# Tuning a nanobody against KAT6B

Target, a segment of human histone acetyltransferase KAT6B: GSHMDPIPICSFCLGTKESNREKKPEELLSCADCGSSGHPSCLKFCPELTTNVKALRWQCIECKTCSACRVQGRNADNMLFCDSCDRGFHMECCDPPLSRMPKGMWICQVCRPKKK

Starting nanobody: QVQLVESGGGLVQAGGSLRLSCAASGRTSDIQRMGWFRQAPGKERESVAAIEWSDGDTHYADSVKGRFTISRDNSKNTVYLQMNSLKPEDTAVYYCAATAKSARSPFFGDIYWGQGTQVTVSS

Structure prediction before any mutation:
Amino acid sequence: GSHMDPIPICSFCLGTKESNREKKPEELLSCADCGSSGHPSCLKFCPELTTNVKALRWQCIECKTCSACRVQGRNADNMLFCDSCDRGFHMECCDPPLSRMPKGMWICQVCRPKKK
Amino acid sequence: QVQLVESGGGLVQAGGSLRLSCAASGRTSDIQRMGWFRQAPGKERESVAAIEWSDGDTHYADSVKGRFTISRDNSKNTVYLQMNSLKPEDTAVYYCAATAKSARSPFFGDIYWGQGTQVTVSS
């Protein structure tokens, strides 16, 4: 898909990599599609999630597409976000498909351990 | 949307003062932070000051601390930058910026920019 250069300003706090809301240096995470960026602390990403996101082609919420069907579709409001990697999945695109939004933490099929 | 309109720029002698204003309109209830950036010719845009809309917490670049003051008037959706003890190095186009909650998520913001106002400090 299309790729915009990272915007070096946090979309939440207007800070840069030199200063987050706590006035401390913090590297930005940037959307692979639109370049919009945010500090992990502003995105409320824990260190593990931050590490996993950096290893991926990460999309912000506005650009997020389903990792299974590759589109946002008209069911964008029913998209789940993995607590381990932030990939999005429509409920019907989960394995197994979900009929209700999970309560609490949800880990996508990509991040779950393989079964024997 | 959020639309931002700056005013108050101009020409001033070194040591002088200017007050910039930035009025926000549109979906202003979603604003999270407002602030000022500046860009001098041939240089990258840099942060000057920012203010958290909810509690008024402020941040300043080291180069302007003690000389510039950012403030807000929530009732007018307006942010101000009082610039004192101006130096020729402060010459730049000053841009107002705001972050606002995304229409899709309260946890993701968009950045809005004004058109900029020129500040020129002569020696």

Numbering runs sequentially along each chain, without an antibody numbering scheme. All structures and outcomes here are computer predictions, untested in the laboratory.

The site consists mostly of target loops. Target I9, S11, F12 and L14 form a largely hydrophobic patch, covered by the nanobody's framework residues F37 and W113 and its CDR3 residues A97, T99 and I111. Nanobody R33 and T99 hydrogen-bond to the backbone of target C13 and F12, respectively. CDR2 reaches target R21 and K23, while the middle of CDR3 lies along target I61 and E62.

Each candidate carries mutations in the nanobody and is compared with the working design, the best so far.

## 1. S102T and G109D

What happens when CDR3 gains a methyl group and an acid?

Prediction: Affinity falls sharply, and the model cannot place the nanobody reliably. Originally, S102 hydrogen-bonds to target E62 and G109 grazes target S11 and F12. Threonine keeps the hydroxyl, whereas aspartate adds charge and restricts the backbone. G109D is therefore the likelier cause, though it is not tested alone.

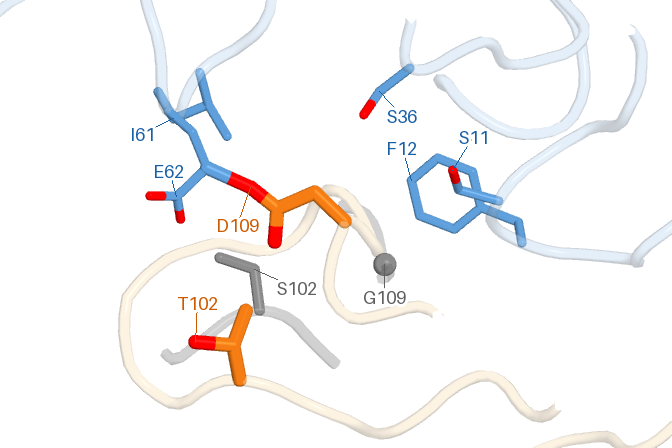
G109D and S102T near target S11, F12, I61 and E62, with old side chains gray, new ones orange and target residues blue. Throughout, dashed lines are the polar contacts of just the one model drawn; some don't hold up in repeat predictions, and the text doesn't count them.

## 2. D110R

Does reversing a CDR3 charge matter?

Prediction: Affinity stays about level. D110 only brushes target S11, while arginine forms a salt bridge with target E62, and nanobody I111 gains contact with target L14. The cost of taking charged groups out of water may offset the new pairing. The working design stands.

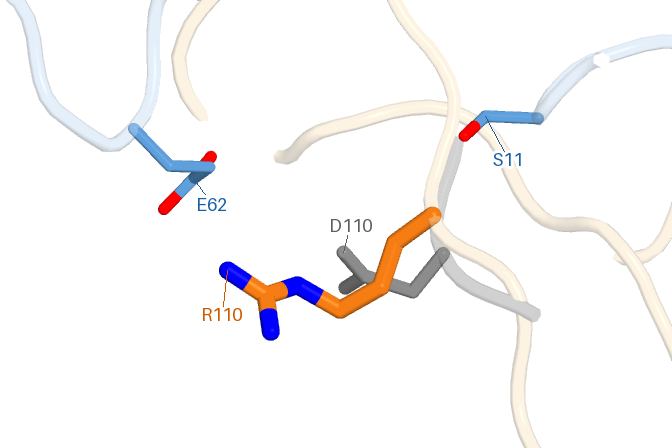
D110R with target S11 and E62.

## 3. Q32I

What does a hydrophobic residue do in CDR1?

Prediction: There is no clear gain or loss. Glutamine skims target F12 and R21, and isoleucine rests against F12. The aromatic ring is a suitable partner, but the contact brings no evident benefit here, so the mutation is set aside.

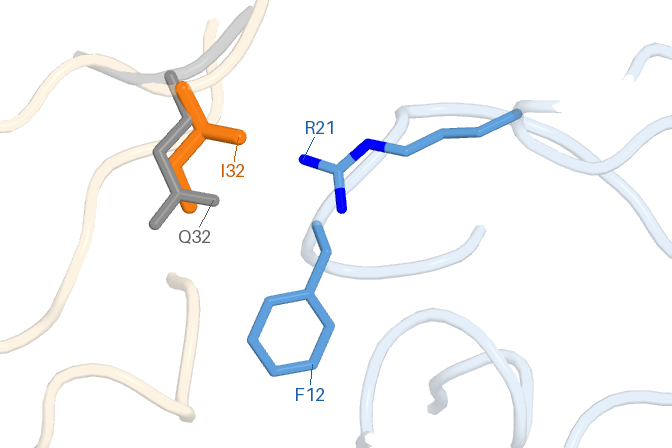
Q32I with target F12 and R21.

## 4. S102G

How does CDR3 respond to losing a hydroxyl?

Prediction: Affinity holds steady. Glycine gives up the hydrogen bond to target E62, while nanobody I111 picks up target L14. The bond appears dispensable, or its loss is compensated. S102 stays.

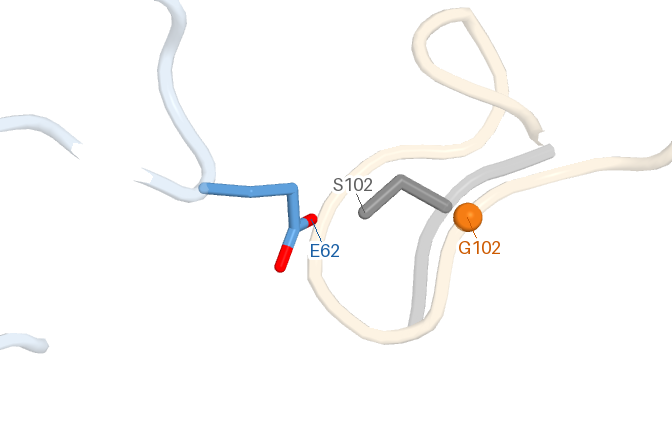
S102G with target E62.

## 5. R104G and S105D

What follows from making the middle of CDR3 more negative?

Prediction: Affinity is essentially unchanged. R104 lies against target E62 and hydrogen-bonds to the backbone of target I61; glycine does neither. D105 retains little of serine's contact with I61. Nanobody S102 loses its bond to E62, and nanobody F108 trades target F12 and L43 for E62. This stretch seems able to rearrange at little cost. Neither mutation is kept.

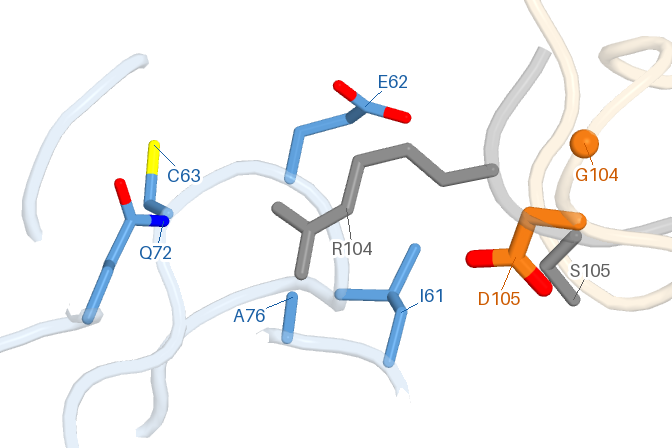
R104G and S105D near target I61 and E62.

## 6. K101Y and F108G

What if CDR3 gains one aromatic ring and loses another?

Prediction: Affinity rises. Neither lysine nor tyrosine at 101 touches the target consistently. F108 sits against target F12, L43, C60 and I61, whereas glycine only grazes F12 and I61. Nanobody Q32 gains a hydrogen bond to target R21. These contacts do not readily explain the gain; the loop may settle more easily, but neither mutation can be credited alone. Both enter the working design.

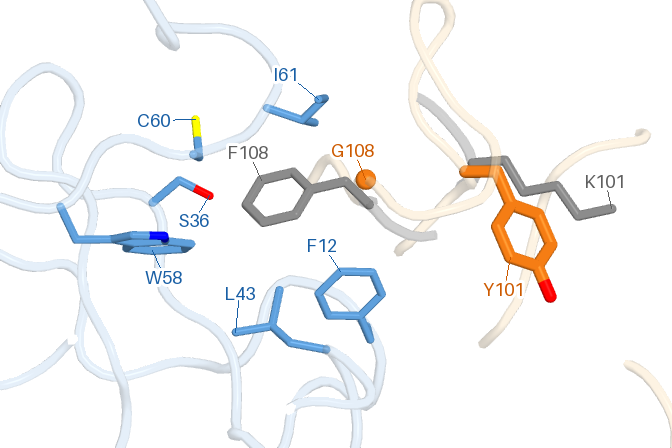
F108G and K101Y near target F12, L43, C60 and I61.

## 7. T99M and G108Y

How do two larger CDR3 side chains fare?

Prediction: The loss is large, with no dependable binding pose. T99 nestles among target S11, F12 and L14 and hydrogen-bonds to the F12 backbone. Methionine is longer and lacks the hydroxyl. Tyrosine replaces a glycine that hardly meets the target, but the starting design accommodates a ring at 108, so suspicion leans toward T99M. Both are discarded.

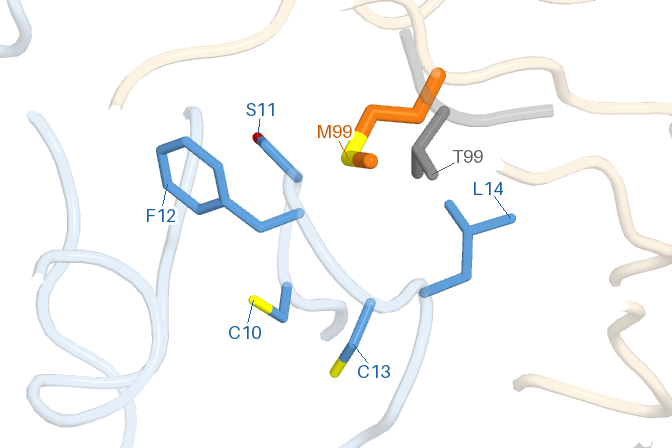
T99M with target S11, F12 and L14.

## 8. Q32I

What does this CDR1 mutation do alongside Y101 and G108?

Prediction: This time affinity rises. Isoleucine keeps glutamine's contact with target F12 and gives up its hydrogen bond to target R21. Nanobody Y101 now meets F12 too, suggesting that the two side chains form a small hydrophobic cluster with it. That could explain why the same mutation is neutral in candidate 3, which has lysine at 101. Q32I is carried forward.

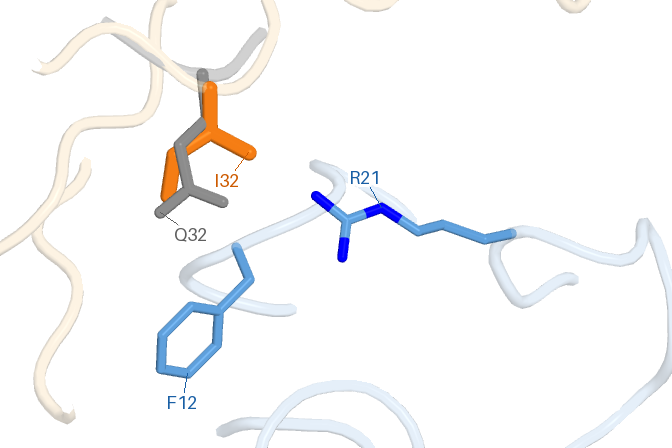
Q32I beside target F12 and R21.

## 9. R104Y and I111Y

What is the effect of two more tyrosines in CDR3?

Prediction: Affinity drops steeply, and the complex becomes uncertain. In the working design, R104 forms a salt bridge with target E62, and I111 fits against target I9 and S11. Tyrosine removes the charge at 104 and may crowd the patch at 111. Candidate 5 tolerates losing R104, which points tentatively to I111Y. Neither is adopted.

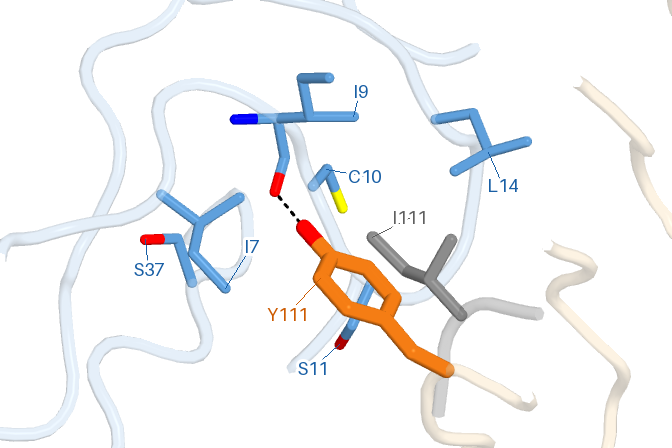
I111Y with target I9, S11 and L14.

## 10. R33K and R104T

What happens when arginines in CDR1 and CDR3 are replaced?

Prediction: A large loss follows, with no trustworthy placement. R33 lies against target C13 and hydrogen-bonds to its backbone, despite the nearby positive charge of target R21. Lysine keeps the charge but may miss that bonding geometry. T104 cannot form a salt bridge with target E62, so either mutation could contribute. Both arginines stay.

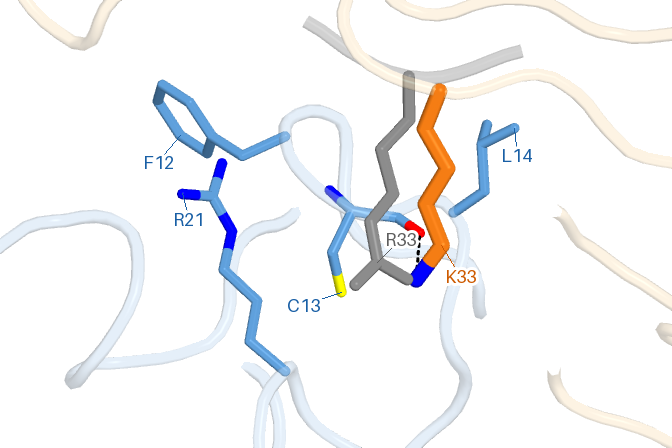
R33K with target C13 and R21.

## 11. S102T and F107R

How does CDR3 take a threonine together with a new arginine?

Prediction: The pair brings a gain. T102 preserves the hydrogen bond to target E62 and fits more closely against it. F107 only skims target F12 and I61, but R107 reaches target strands, lying against F81 and forming a salt bridge with D86. Arginine's long, flat-ended, positive side chain suits an aromatic ring beside an acid. Nanobody S105 loses contact with I61. The mutations share the credit, and both are kept. Threonine's fit here also adds to the suspicion of G109D in candidate 1.

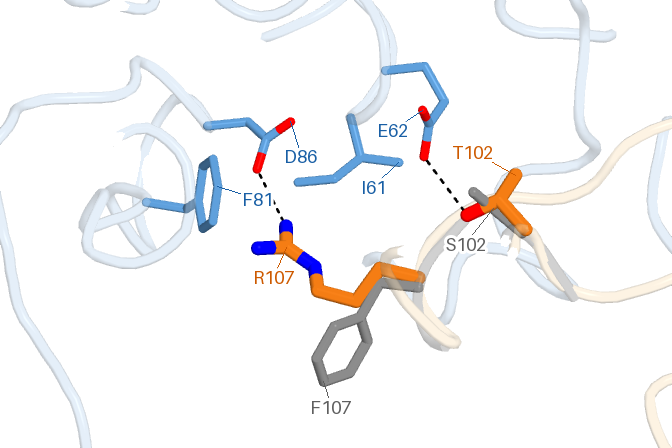
F107R and S102T with target I61, E62, F81 and D86.

## 12. R104K and G108K

What do two lysines do in CDR3?

Prediction: Affinity shows little change. K104 rests against target E62, as arginine does. Unlike glycine, K108 lies against target C60 and E62 and forms a salt bridge with E62. Meanwhile, nanobody R107 gains target I61 but loses its bridge to target D86. One ion pair seems to be traded for another, and the working design remains.

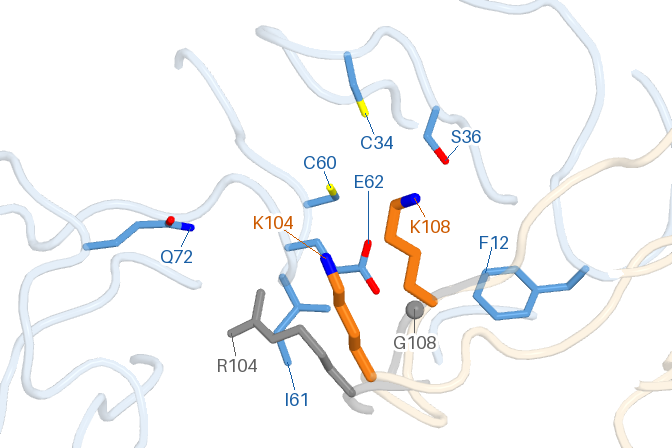
G108K and R104K near target C60, I61 and E62.

## 13. T99V and R107G

What if CDR3 sheds a hydroxyl and a positive charge?

Prediction: Affinity falls a long way, and no reliable pose emerges. Valine cannot make a side-chain hydrogen bond to the backbone of target F12, and glycine cannot reach target F81 or D86. This candidate cannot separate the two effects, and neither mutation is retained.

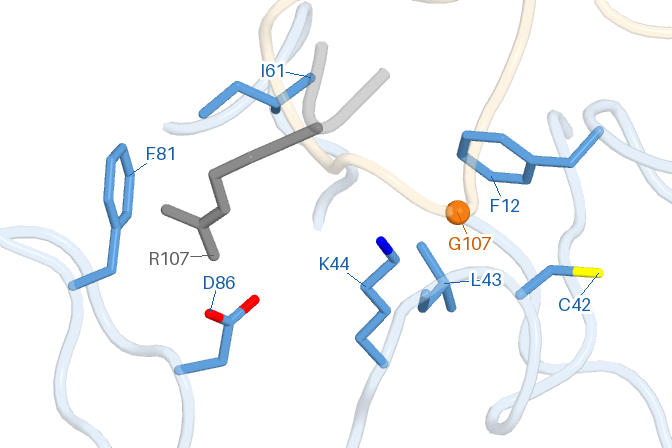
R107G laid onto the working design's pose, near target I61, F81 and D86.

## 14. D110Y

How does an aromatic ring behave at CDR3 position 110?

Prediction: The result is a large loss, with the binding mode unresolved. D110 has only a glancing contact with target S11, so lost contacts explain little. Arginine is tolerated here in candidate 2, suggesting that a rigid ring, more than the loss of the acid, disturbs the loop or the neighbouring interface. D110 stays.

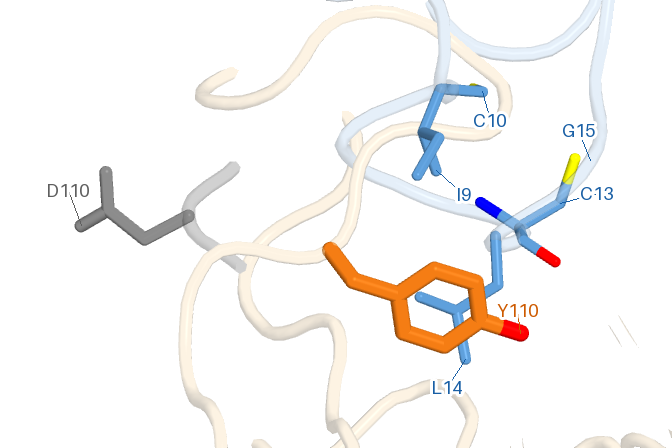
D110Y laid onto the working design's pose, near target I9, C13 and L14.

## 15. T99V

What does this CDR3 mutation do by itself?

Prediction: Affinity falls sharply, and the nanobody again has no convincing position. Valine closely matches threonine's shape, so it could plausibly still fit among target S11, F12 and L14. The missing hydroxyl, and with it the bond to the F12 backbone, is the likely cause. That could also account for candidates 7 and 13, leaving the effects of G108Y and R107G unknown. T99 is retained.

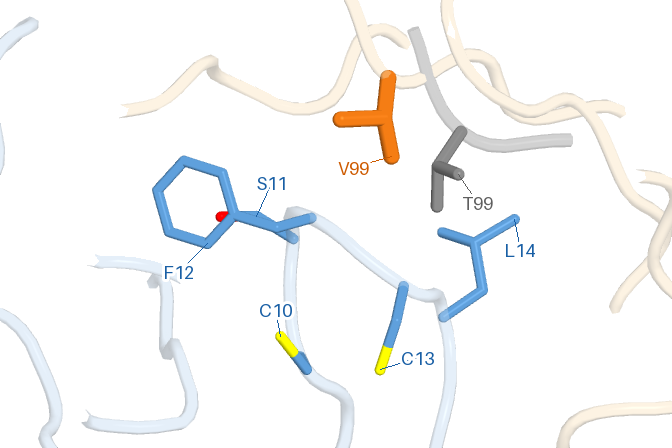
T99V with target S11, F12 and L14.

## 16. D110N

What happens when this CDR3 acid becomes an amide?

Prediction: Affinity is much the same. Asparagine brushes target S11 just as aspartate does, and nanobody R107 adds contact with target I61. The negative charge appears unnecessary, consistent with candidate 2. The mutation is not carried forward.

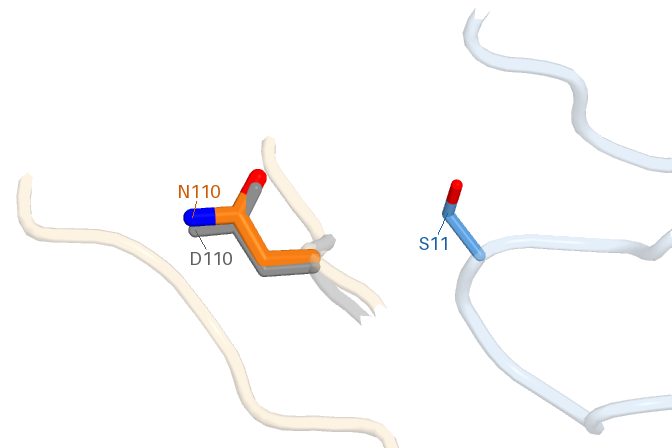
D110N with target S11.

## The best design

Candidate 11 is the best overall, carrying Q32I, K101Y, S102T, F107R and F108G. Its predicted affinity is far above that of the starting nanobody, and its interface is modelled with confidence.

Final sequence: QVQLVESGGGLVQAGGSLRLSCAASGRTSDIIRMGWFRQAPGKERESVAAIEWSDGDTHYADSVKGRFTISRDNSKNTVYLQMNSLKPEDTAVYYCAATAYTARSPRGGDIYWGQGTQVTVSS

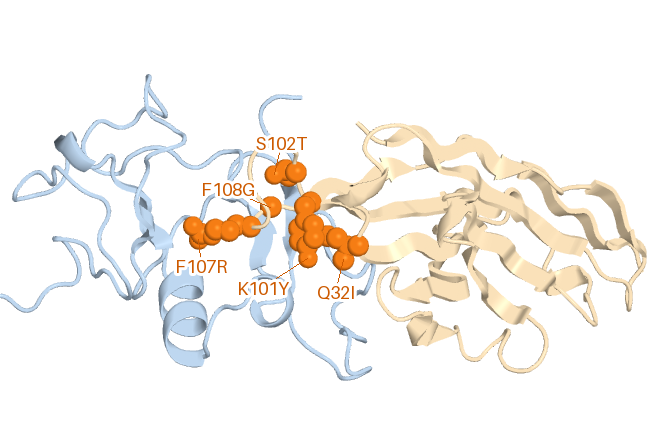
The final complex, with the target pale blue, the nanobody pale orange and side chains that differ from the start shown as orange spheres.

## What this target wants

The predictions favor hydrophobic cover for target I9, F12 and L14, supplied by nanobody F37, A97, I111 and W113, with I32 and Y101 together at F12. Within that patch they favor threonine at nanobody position 99, whose hydroxyl appears to anchor it to the target backbone. This is the clearest requirement.

Around the patch, they favor keeping nanobody R33 at the backbone of target C13, E52 paired with target R21, and T58 and H59 near target K23 and S19, although none is tested alone. Nanobody T102 at target E62 and R107 at target F81 and D86 are favored as a pair. Positions 104 and 108 accept varied side chains, and extra salt bridges to E62 bring no net predicted gain.

The predictions argue against removing the hydroxyl at 99 or placing tyrosine at 110. G109D, I111Y and R33K also call for caution, though each appears only alongside another mutation.